Designing a nanobody against a DUF3828 domain-containing protein

The target is a DUF3828 domain-containing protein, and the sequence used may be just one domain of it. The binding site spans helices, strands and neighboring loops, and mixes polar with hydrophobic side chains. All structures and binding effects here are computed estimates that would need experimental confirmation.

Target sequence: MKKILFVLLGLFISACAYAESPQLQFIKGMYDSNISKLKADETKDNKSDYRTIKDHYSFFSKYLDDNIKRLYSIYTKEKSLDETPLGLRRDCNYFYYLFIWMGLYLDPSAKLTFSEPSENMVQVTVGATKKTDVEGTVTYLVRCQKDGDCKIADIYKWGNFFTQHLAFKCGLL

Starting nanobody: QVQLQESGGGLVQAGGSLRLSCAASGNTYSLNIMGWYRQAPGKEREFVAAIFWNGVTNYADSVKGRFTISRDNAKNTVYLQMNSLKPEDTAVYYCASAFGKYWGQGTQVTVSS

Co-folded model of the target and the binder:
């Protein structure tokens, strides 16, 4: 009797752990949406929808939480950051790189590998293609409400969390 | 929507201590960063301290070594331990989140000489 109850409880736990997390579903959905957009753009012979950082933000902002959106509004108000095509402080012009990491120029033929290295973290690895030799890995901090509404709260790439880098090294506090 | 509620302000003698608290409620899944700002009469609001979800902190130079920010993620609460208080620390202290998207009503800290 105790062994049967323990097995049933173990099965319930395993079934819950076996279900794909809302965080993983959310990130896969973002990449699927981006790939669909990139394929549609190929018929136009190119890239025209992503010419400015504002255009990149327009596509990706729906996936971003209030932290990153607030940082974007601060970033766009600081005119000195736009004195060159990518701003004066290249180590602080991270919004352009953020959208690249999110797959702005993703080759639709690239193999995507998704994993969850820890709670609320989704890691995406982009395989090489004929067009790109560089395999890339990016890790998303994803937070979901009880109703399944999820947002990206931070992004880890190049040894840094995006929001912490902007806050502490770029004076965006 | 996030609501922030400060407590723990008051009147204290120079060299004394206070501990501020900020309780967050609502959509607390948006609370990646929490922090404290302060505003003295006739001055601009200034940064005091911030803490991220993973415990990484930053302090204004004027408070380093005297103030300590901490966070209880289970309670969605951030604390500011203020030691060695000076008259120039007198201000309304505001809790903030999401890089200043969400603000509390503020709590008065008065340091008498």
């Amino acid at each position: 009797m105790k062994k049967i109850l323990f097995v049933l409880l173990g099965l319930f736990i395993s079934a819950c752990a076996y279900a794909e997390s809302p965080q993983l579903q959310f990130i896969k959905g973002m990449y699927d949406s981006n790939i669909s957009k990139l394929k549609a753009d190929e018929t136009k012979d190119n890239k025209s929808d992503y010419r400015t950082i504002k255009d990149h933000y327009s596509f990706f902002s729906k996936y971003l939480d209030d932290n990153i959106k607030r940082l974007y509004s601060i970033y766009t108000k600081e005119k000195s950051l736009d004195e060159t095509p990518l701003g004066l402080r290249r180590d602080c012009n991270y919004f352009y790189y953020l959208f690249i990491w999110m797959g702005l120029y993703l080759d639709p033929s690239a193999k995507l590998t998704f994993s969850e290295p820890s709670e609320n973290m989704v890691q995406v690895t982009v395989g090489a293609t004929k067009k790109t030799d560089v395999e890339g890995t990016v890790t998303y901090l994803v937070r979901c409400q009880k109703d399944g509404d999820c947002k990206i709260a931070d992004i880890y790439k190049w040894g840094n969390f995006f929001t912490q880098h902007l806050a502490f090294k770029c004076g965006l506090l | 929507q996030v609501q922030l509620q400060e407590s723990g302000g008051g009147l204290v003698q120079a060299g004394g201590s206070l501990r501020l608290s900020c309780a967050a409620s609502g959509n607390t899944y948006s609370l990646n960063i929490m922090g404290w700002y302060r505003q003295a009469p006739g001055k601009e609001r200034e940064f005091v301290a911030a803490i991220f979800w993973n415990g990484v902190t930053n302090y204004a130079d004027s408070v380093k070594g005297r103030f300590t920010i901490s966070r209880d993620n289970a309670k969605n609460t951030v604390y500011l331990q203020m030691n060695s208080l000076k008259p120039e620390d007198t201000a309304v202290y505001y809790c903030a989140s999401a890089f200043g998207k969400y603000w509390g009503q503020g709590t008065q800290v008065t340091v008498s000489s």

Residues are numbered sequentially along each chain, not by an antibody scheme. Every change is to the binder, and each trial is made from, and compared with, the best design so far.

1. Binder Asn54, in CDR2, hydrogen-bonds to target Gln164. True or false: Asn54Thr strengthens predicted binding. False; it is essentially unchanged, and Asn54 stays. Threonine gives up the hydrogen bond and only grazes target Leu141, which suggests that this bond is dispensable.

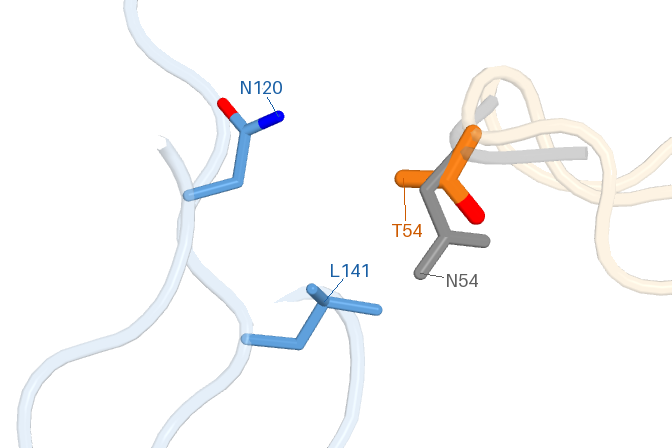
Asn54Thr near target Asn120 and Leu141, with the old binder laid onto the new pose; in close-ups the old side chain is gray, the new one orange and target residues blue. Only one of the repeated predictions is pictured each time, with dashes for its possible hydrogen bonds; some don't hold up in repeat predictions, and the text doesn't count them.

2. In CDR2, Phe52 rests against target Thr163, Gln164, Ala167 and Phe168, and Val56 against Gln164 and Phe168. True or false: Phe52Ser + Val56Ile changes predicted binding very little. False; it deteriorates sharply, and the variant cannot be placed reliably on the target. Serine probably leaves a hydrophobic helix face uncovered, though the isoleucine may share the blame.

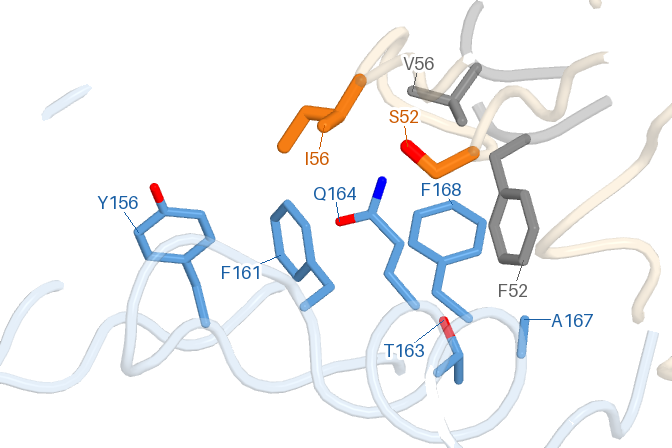
Phe52Ser + Val56Ile with target Thr163, Gln164, Ala167 and Phe168.

3. In CDR3, Ala98 touches target Asp66 and Asn67. Phe99 lies against target Asn67, Arg70, Leu71, Thr163 and Ala167, and makes a backbone hydrogen bond to Arg70. Should I prioritize Ala98His + Phe99Ser? No; predicted binding falls steeply, and no dependable pose emerges. Histidine could crowd a tight spot while serine empties a broad one, but this pair cannot separate the two effects.

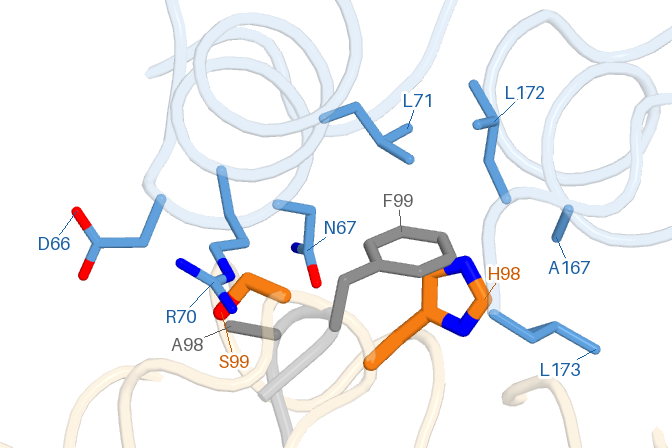
Ala98His + Phe99Ser laid onto the earlier pose, near target Asp66, Asn67, Arg70 and Leu71.

4. Ala98 puts only a methyl group against target Asp66 and Asn67. True or false: Ala98Tyr strengthens predicted binding. False; it gets much weaker, and the binder's placement becomes uncertain. Here position 98 alone is responsible, and the likely reason is too little room for a ring beside the target's helix.

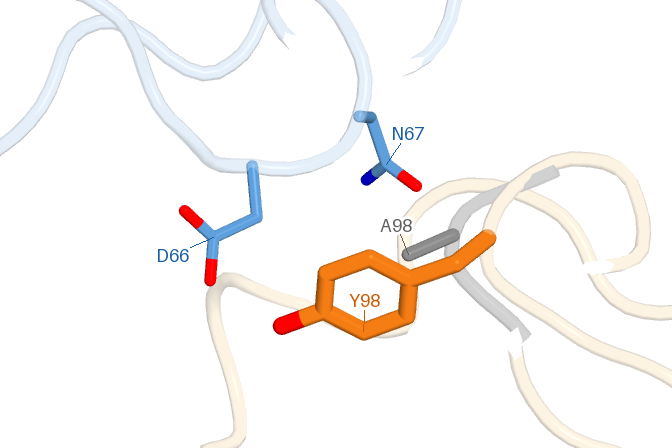
Ala98Tyr beside target Asp66 and Asn67.

5. In CDR1, Asn27 contacts target Gln145 and Leu31 brushes target Arg143; Gly100, in CDR3, just reaches target Arg70. True or false: Asn27Thr + Leu31Phe + Gly100Glu changes predicted binding very little. False; it deteriorates badly, leaving no trustworthy pose. Such light contacts do not explain the loss. Added bulk or altered loop shape might, but no single change can be blamed.

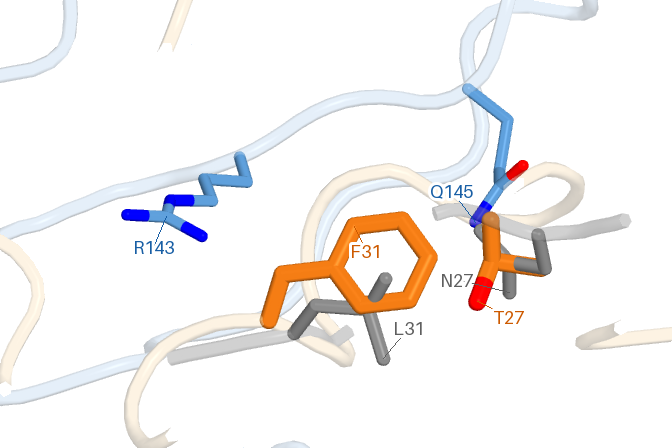
Asn27Thr and Leu31Phe near target Arg143 and Gln145.

6. The ring of Phe99 sits between two target helices, reaching Leu71 on one and Ala167 on the other. Should I prioritize Phe99Asn? No; predicted binding drops heavily, and the model finds no convincing arrangement. A short polar amide is probably a poor filler for this partly hydrophobic space, and burying it would cost its hydrogen bonds to water.

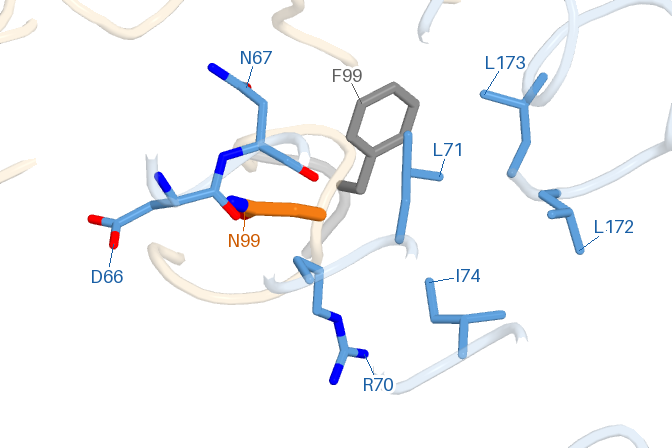
Phe99Asn laid onto the earlier pose, near target Asn67, Arg70, Leu71 and Leu172.

7. Tyr102, in CDR3, both leans on target Asp66 and hydrogen-bonds to it. True or false: Tyr102Val strengthens predicted binding. False; it gets weaker. Valine keeps no consistent contact with the target, and binder Tyr29 also loses touch with target Arg143. Valine seemingly lacks the reach and the hydroxyl to engage the aspartate.

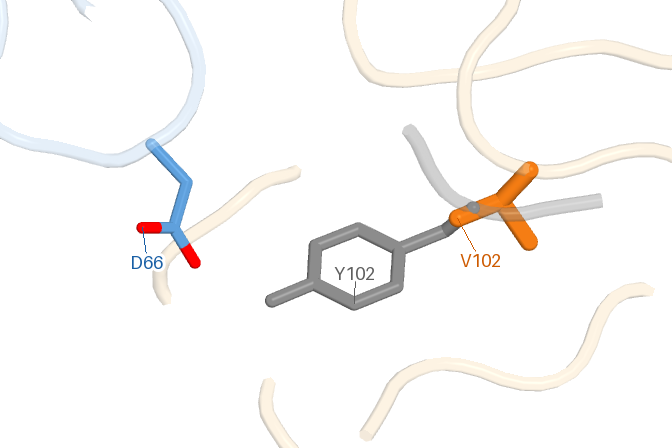
Tyr102Val near target Asp66.

8. Phe99 still spans target Asn67, Arg70, Leu71, Thr163 and Ala167. True or false: Phe99Met changes predicted binding very little. False; it deteriorates, though less than with asparagine. Methionine keeps the backbone hydrogen bond and contacts target Arg70, Leu71 and Leu173, but loses Asn67, Thr163 and Ala167. New hydrogen bonds from binder Ile33 and Trp53 do not compensate. Hydrophobicity appears to help here, with the broad ring bridging the helices better than a flexible chain.

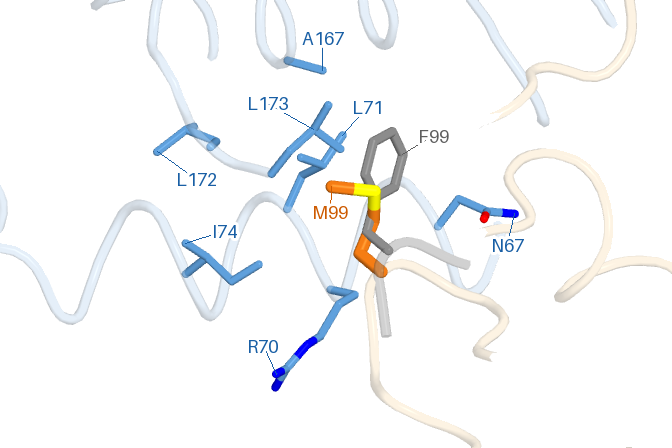
Phe99Met among target Asn67, Arg70, Leu71, Ala167 and Leu173.

9. Ala98 sits against target Asp66 and Asn67, while Lys101, also in CDR3, forms a salt bridge with Asp66. Should I prioritize Ala98Ile + Lys101Pro? No; predicted binding falls a long way, and the pose is unresolved. Isoleucine may crowd position 98 as tyrosine seemed to, while proline removes the charge and restricts the backbone. Either could be responsible.

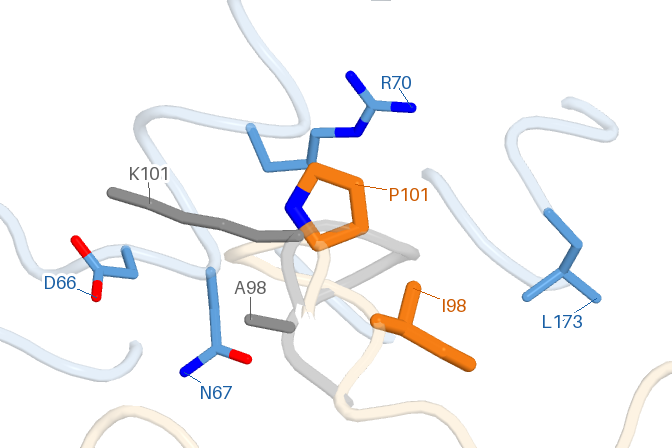
Ala98Ile + Lys101Pro laid onto the earlier pose, near target Asp66, Asn67 and Arg70.

10. Tyr29, in CDR1, lies on target Arg143 and Gln145, Phe99 bridges the helices, and Tyr102 bonds to target Asp66. True or false: Tyr29Asn + Phe99Leu + Tyr102Leu strengthens predicted binding. False; it gets far weaker, with no credible placement. Three aromatic rings vanish together. Other replacements at 99 and 102 were already costly, so this says little about position 29 itself.

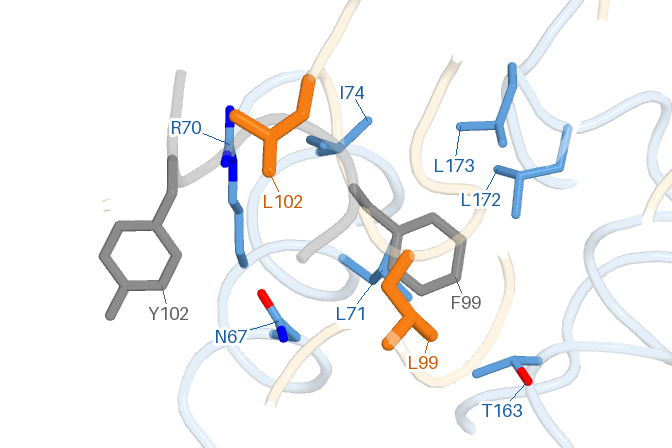
Phe99Leu and Tyr102Leu, with target Asn67, Arg70, Leu71 and Thr163.

11. Leu31 makes only glancing contact with target Arg143. True or false: Leu31Gln changes predicted binding very little. False; it improves, and this becomes the best design so far. Glutamine itself only skims target Asn67, but its neighbors gain hydrogen bonds: Thr28 to target Gln145, and the Tyr29 backbone to target Asn67 and the Asp66 backbone. Binder Asn27 leaves Gln145. The benefit looks indirect, with a polar residue at 31 letting CDR1 settle differently.

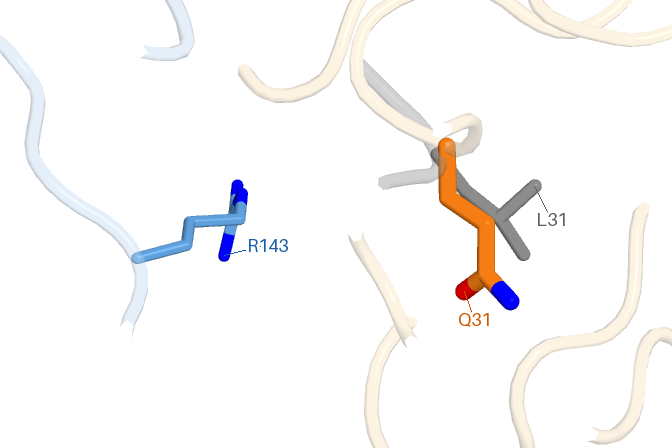
Leu31Gln near target Arg143.

12. Gln31 skims target Asn67, Asn58 in CDR2 rests on target Phe168 and Leu173, and Gly100 lightly meets target Arg70. Should I prioritize Gln31Thr + Asn58Ser + Gly100Arg? Yes; predicted binding rises, and all three changes carry forward. Thr31 and Ser58 make only faint contacts, while Arg100 hydrogen-bonds to the backbone of target Leu172, despite the like charge of Arg70 nearby. Binder Ser30 gains a hydrogen bond to target Asp66 and Ala50 reaches Leu173, though Thr28 loses its bond to Gln145. The new contacts may outweigh the repulsion, but no one change can take the credit.

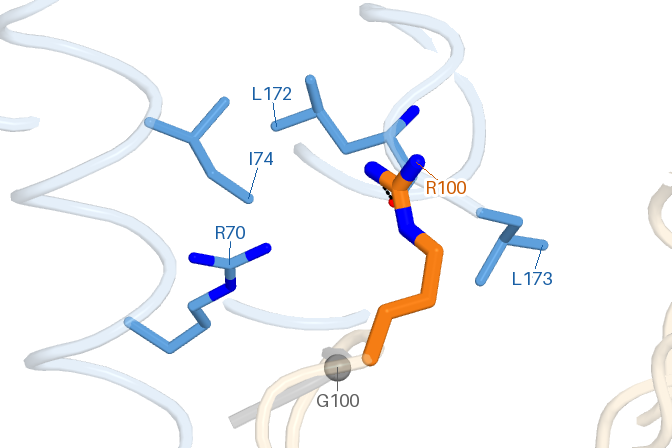
Gly100Arg with target Arg70, Ile74, Leu172 and Leu173.

13. Phe52 covers the target helix from Thr163 to Phe168, Trp53 lies on target Met121, Leu141 and Phe161, and Ser58 grazes target Phe168 and Leu173. True or false: Phe52Leu + Trp53Asp + Ser58Met strengthens predicted binding. False; it gets much weaker, and the complex cannot be modelled with confidence. A carboxylate facing hydrophobic residues is a plausible culprit, although the other two changes may contribute.

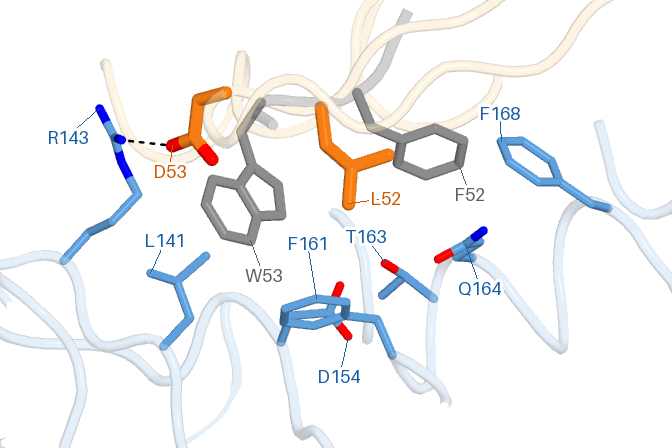
Trp53Asp and Phe52Leu near target Leu141, Phe161, Thr163, Gln164 and Phe168.

14. Tyr29 now nestles against target Gln145, Asp149, Cys150 and Lys151. It hydrogen-bonds to Asp149 and to the backbone of Asp149 and Cys150, while its own backbone bonds to target Asp66 and Asn67. True or false: Tyr29Phe changes predicted binding very little. False; it deteriorates. Phenylalanine holds no stable target contact, and binder Ser30 and Asn32 lose their hydrogen bonds to target Asp66 and Ala153. Only a hydroxyl was removed, so that group probably anchors the ring and helps position the whole loop.

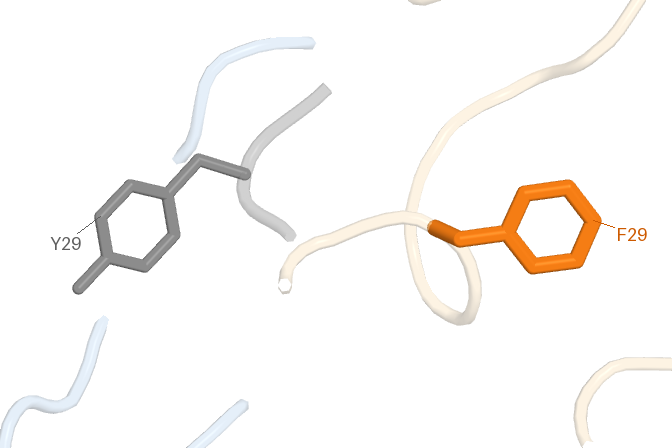
Tyr29Phe, with the old binder laid onto the new pose.

15. Phe52 contacts target Thr163, Gln164, Ala167 and Phe168, Val56 touches Phe168, and Ala98 adjoins target Asp66 and Asn67. Should I prioritize Phe52Asn + Val56Glu + Ala98His? No; predicted binding falls sharply. Asn52 hydrogen-bonds to target Gln164 and Glu56 lies against it, but neither reaches Phe168. His98 contacts target Asn67 and makes a backbone hydrogen bond to Arg70, while binder Tyr29 loses bonds to Asp66, Asn67 and Asp149. Together, the new polar contacts seem a poor trade for hydrophobic cover and a well-seated CDR1.

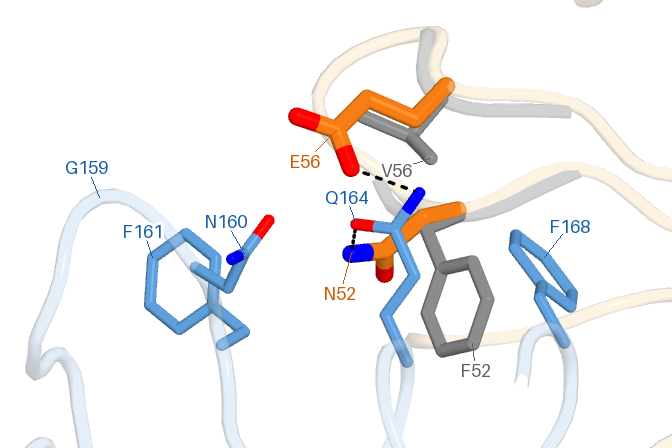
Phe52Asn and Val56Glu near target Phe161, Gln164 and Phe168, with the old binder laid onto the new pose.

16. Asn32, in CDR1, touches target Asn67 and hydrogen-bonds to the backbone of target Ala153. In CDR2, Ala50 meets target Leu173 and Asn54 bonds to target Gln164. True or false: Asn32Met + Ala50Leu + Asn54Asp strengthens predicted binding. False; it gets far weaker, and no reliable pose is found. Methionine cannot replace the amide's hydrogen bond, leucine adds bulk and aspartate adds charge. Any of these could matter.

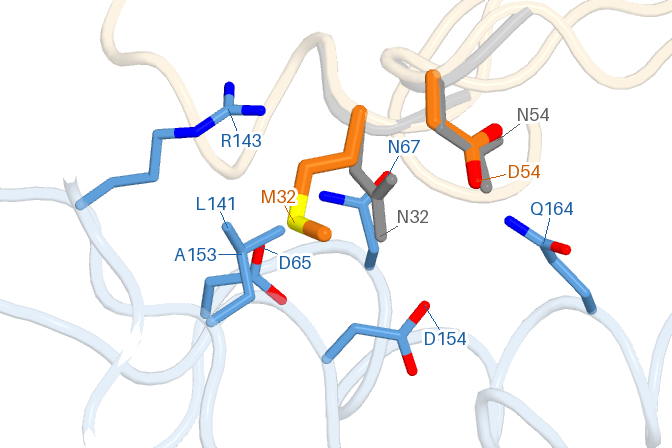
Asn32Met and Asn54Asp laid onto the earlier pose, near target Asn67, Ala153, Asp154 and Gln164.

17. Thr28, in CDR1, lightly touches target Arg143 and Gln145, and Asn54 retains its bond to target Gln164. True or false: Thr28Lys + Asn54Gln changes predicted binding very little. False; it improves, and both changes are kept. Lys28 makes a backbone hydrogen bond to target Arg143, and Gln54 settles against target Leu141. Binder Thr31 also bonds to Arg143, while Trp53 trades target Met121 and Phe161 for Asn120 and Arg143. A closer fit along this strand may explain the gain, though the two changes are not tested separately.

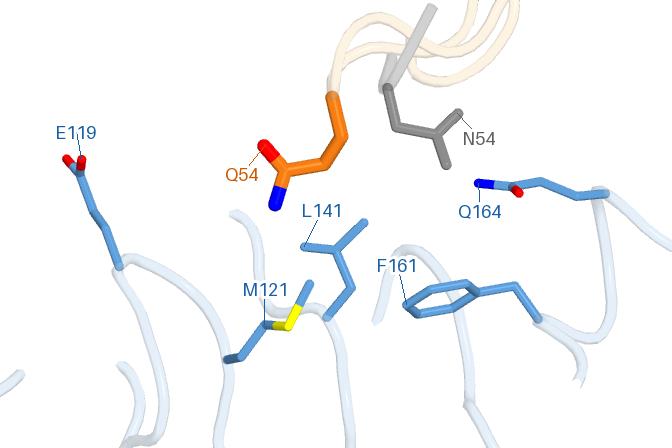
Asn54Gln with target Met121, Leu141, Phe161 and Gln164.

The best design overall comes from trial 17. It differs from the start by Thr28Lys + Leu31Thr + Asn54Gln + Asn58Ser + Gly100Arg, and is predicted to bind far better, with a confidently modelled interface.

Final nanobody: QVQLQESGGGLVQAGGSLRLSCAASGNKYSTNIMGWYRQAPGKEREFVAAIFWQGVTSYADSVKGRFTISRDNAKNTVYLQMNSLKPEDTAVYYCASAFRKYWGQGTQVTVSS

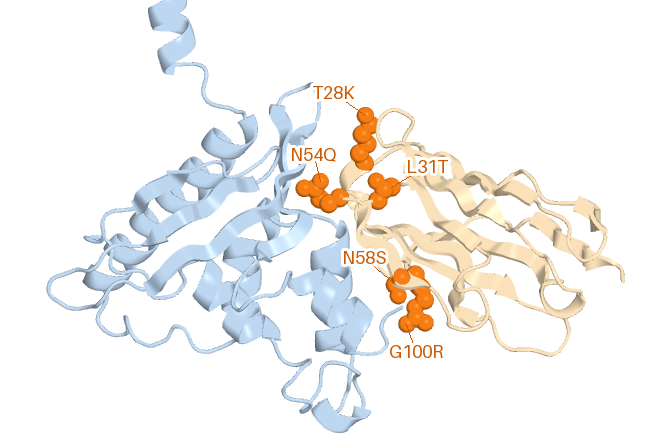
The final complex, with the target pale blue, the binder pale orange and the side chains that differ from the start as orange spheres.

The predictions favor a binder with two well-supported anchors: phenylalanine at 99, bridging the target's helices at Leu71 and Ala167, and tyrosine at 29, hydrogen-bonding around target Asp149 and Cys150. They also favor small alanine at 98, and tyrosine over valine at 102, although that contact is absent from the final model. Phe52, Trp53 and Val56 cover the target surface from Leu141 to Phe168, and Asn32 bonds to the target's backbone. These four look worth keeping, though they are changed only in combinations.

The room for improvement appears to lie beside the anchors. A polar residue at 31 is favored over leucine, position 54 need not bond to target Gln164, and Lys28, Ser58 and Arg100 are supported only as parts of combinations. The predictions argue against bulk at 98, a small polar or flexible side chain at 99, removing the hydroxyl at 29, and trading the hydrophobic residues of CDR2 for polar or acidic ones.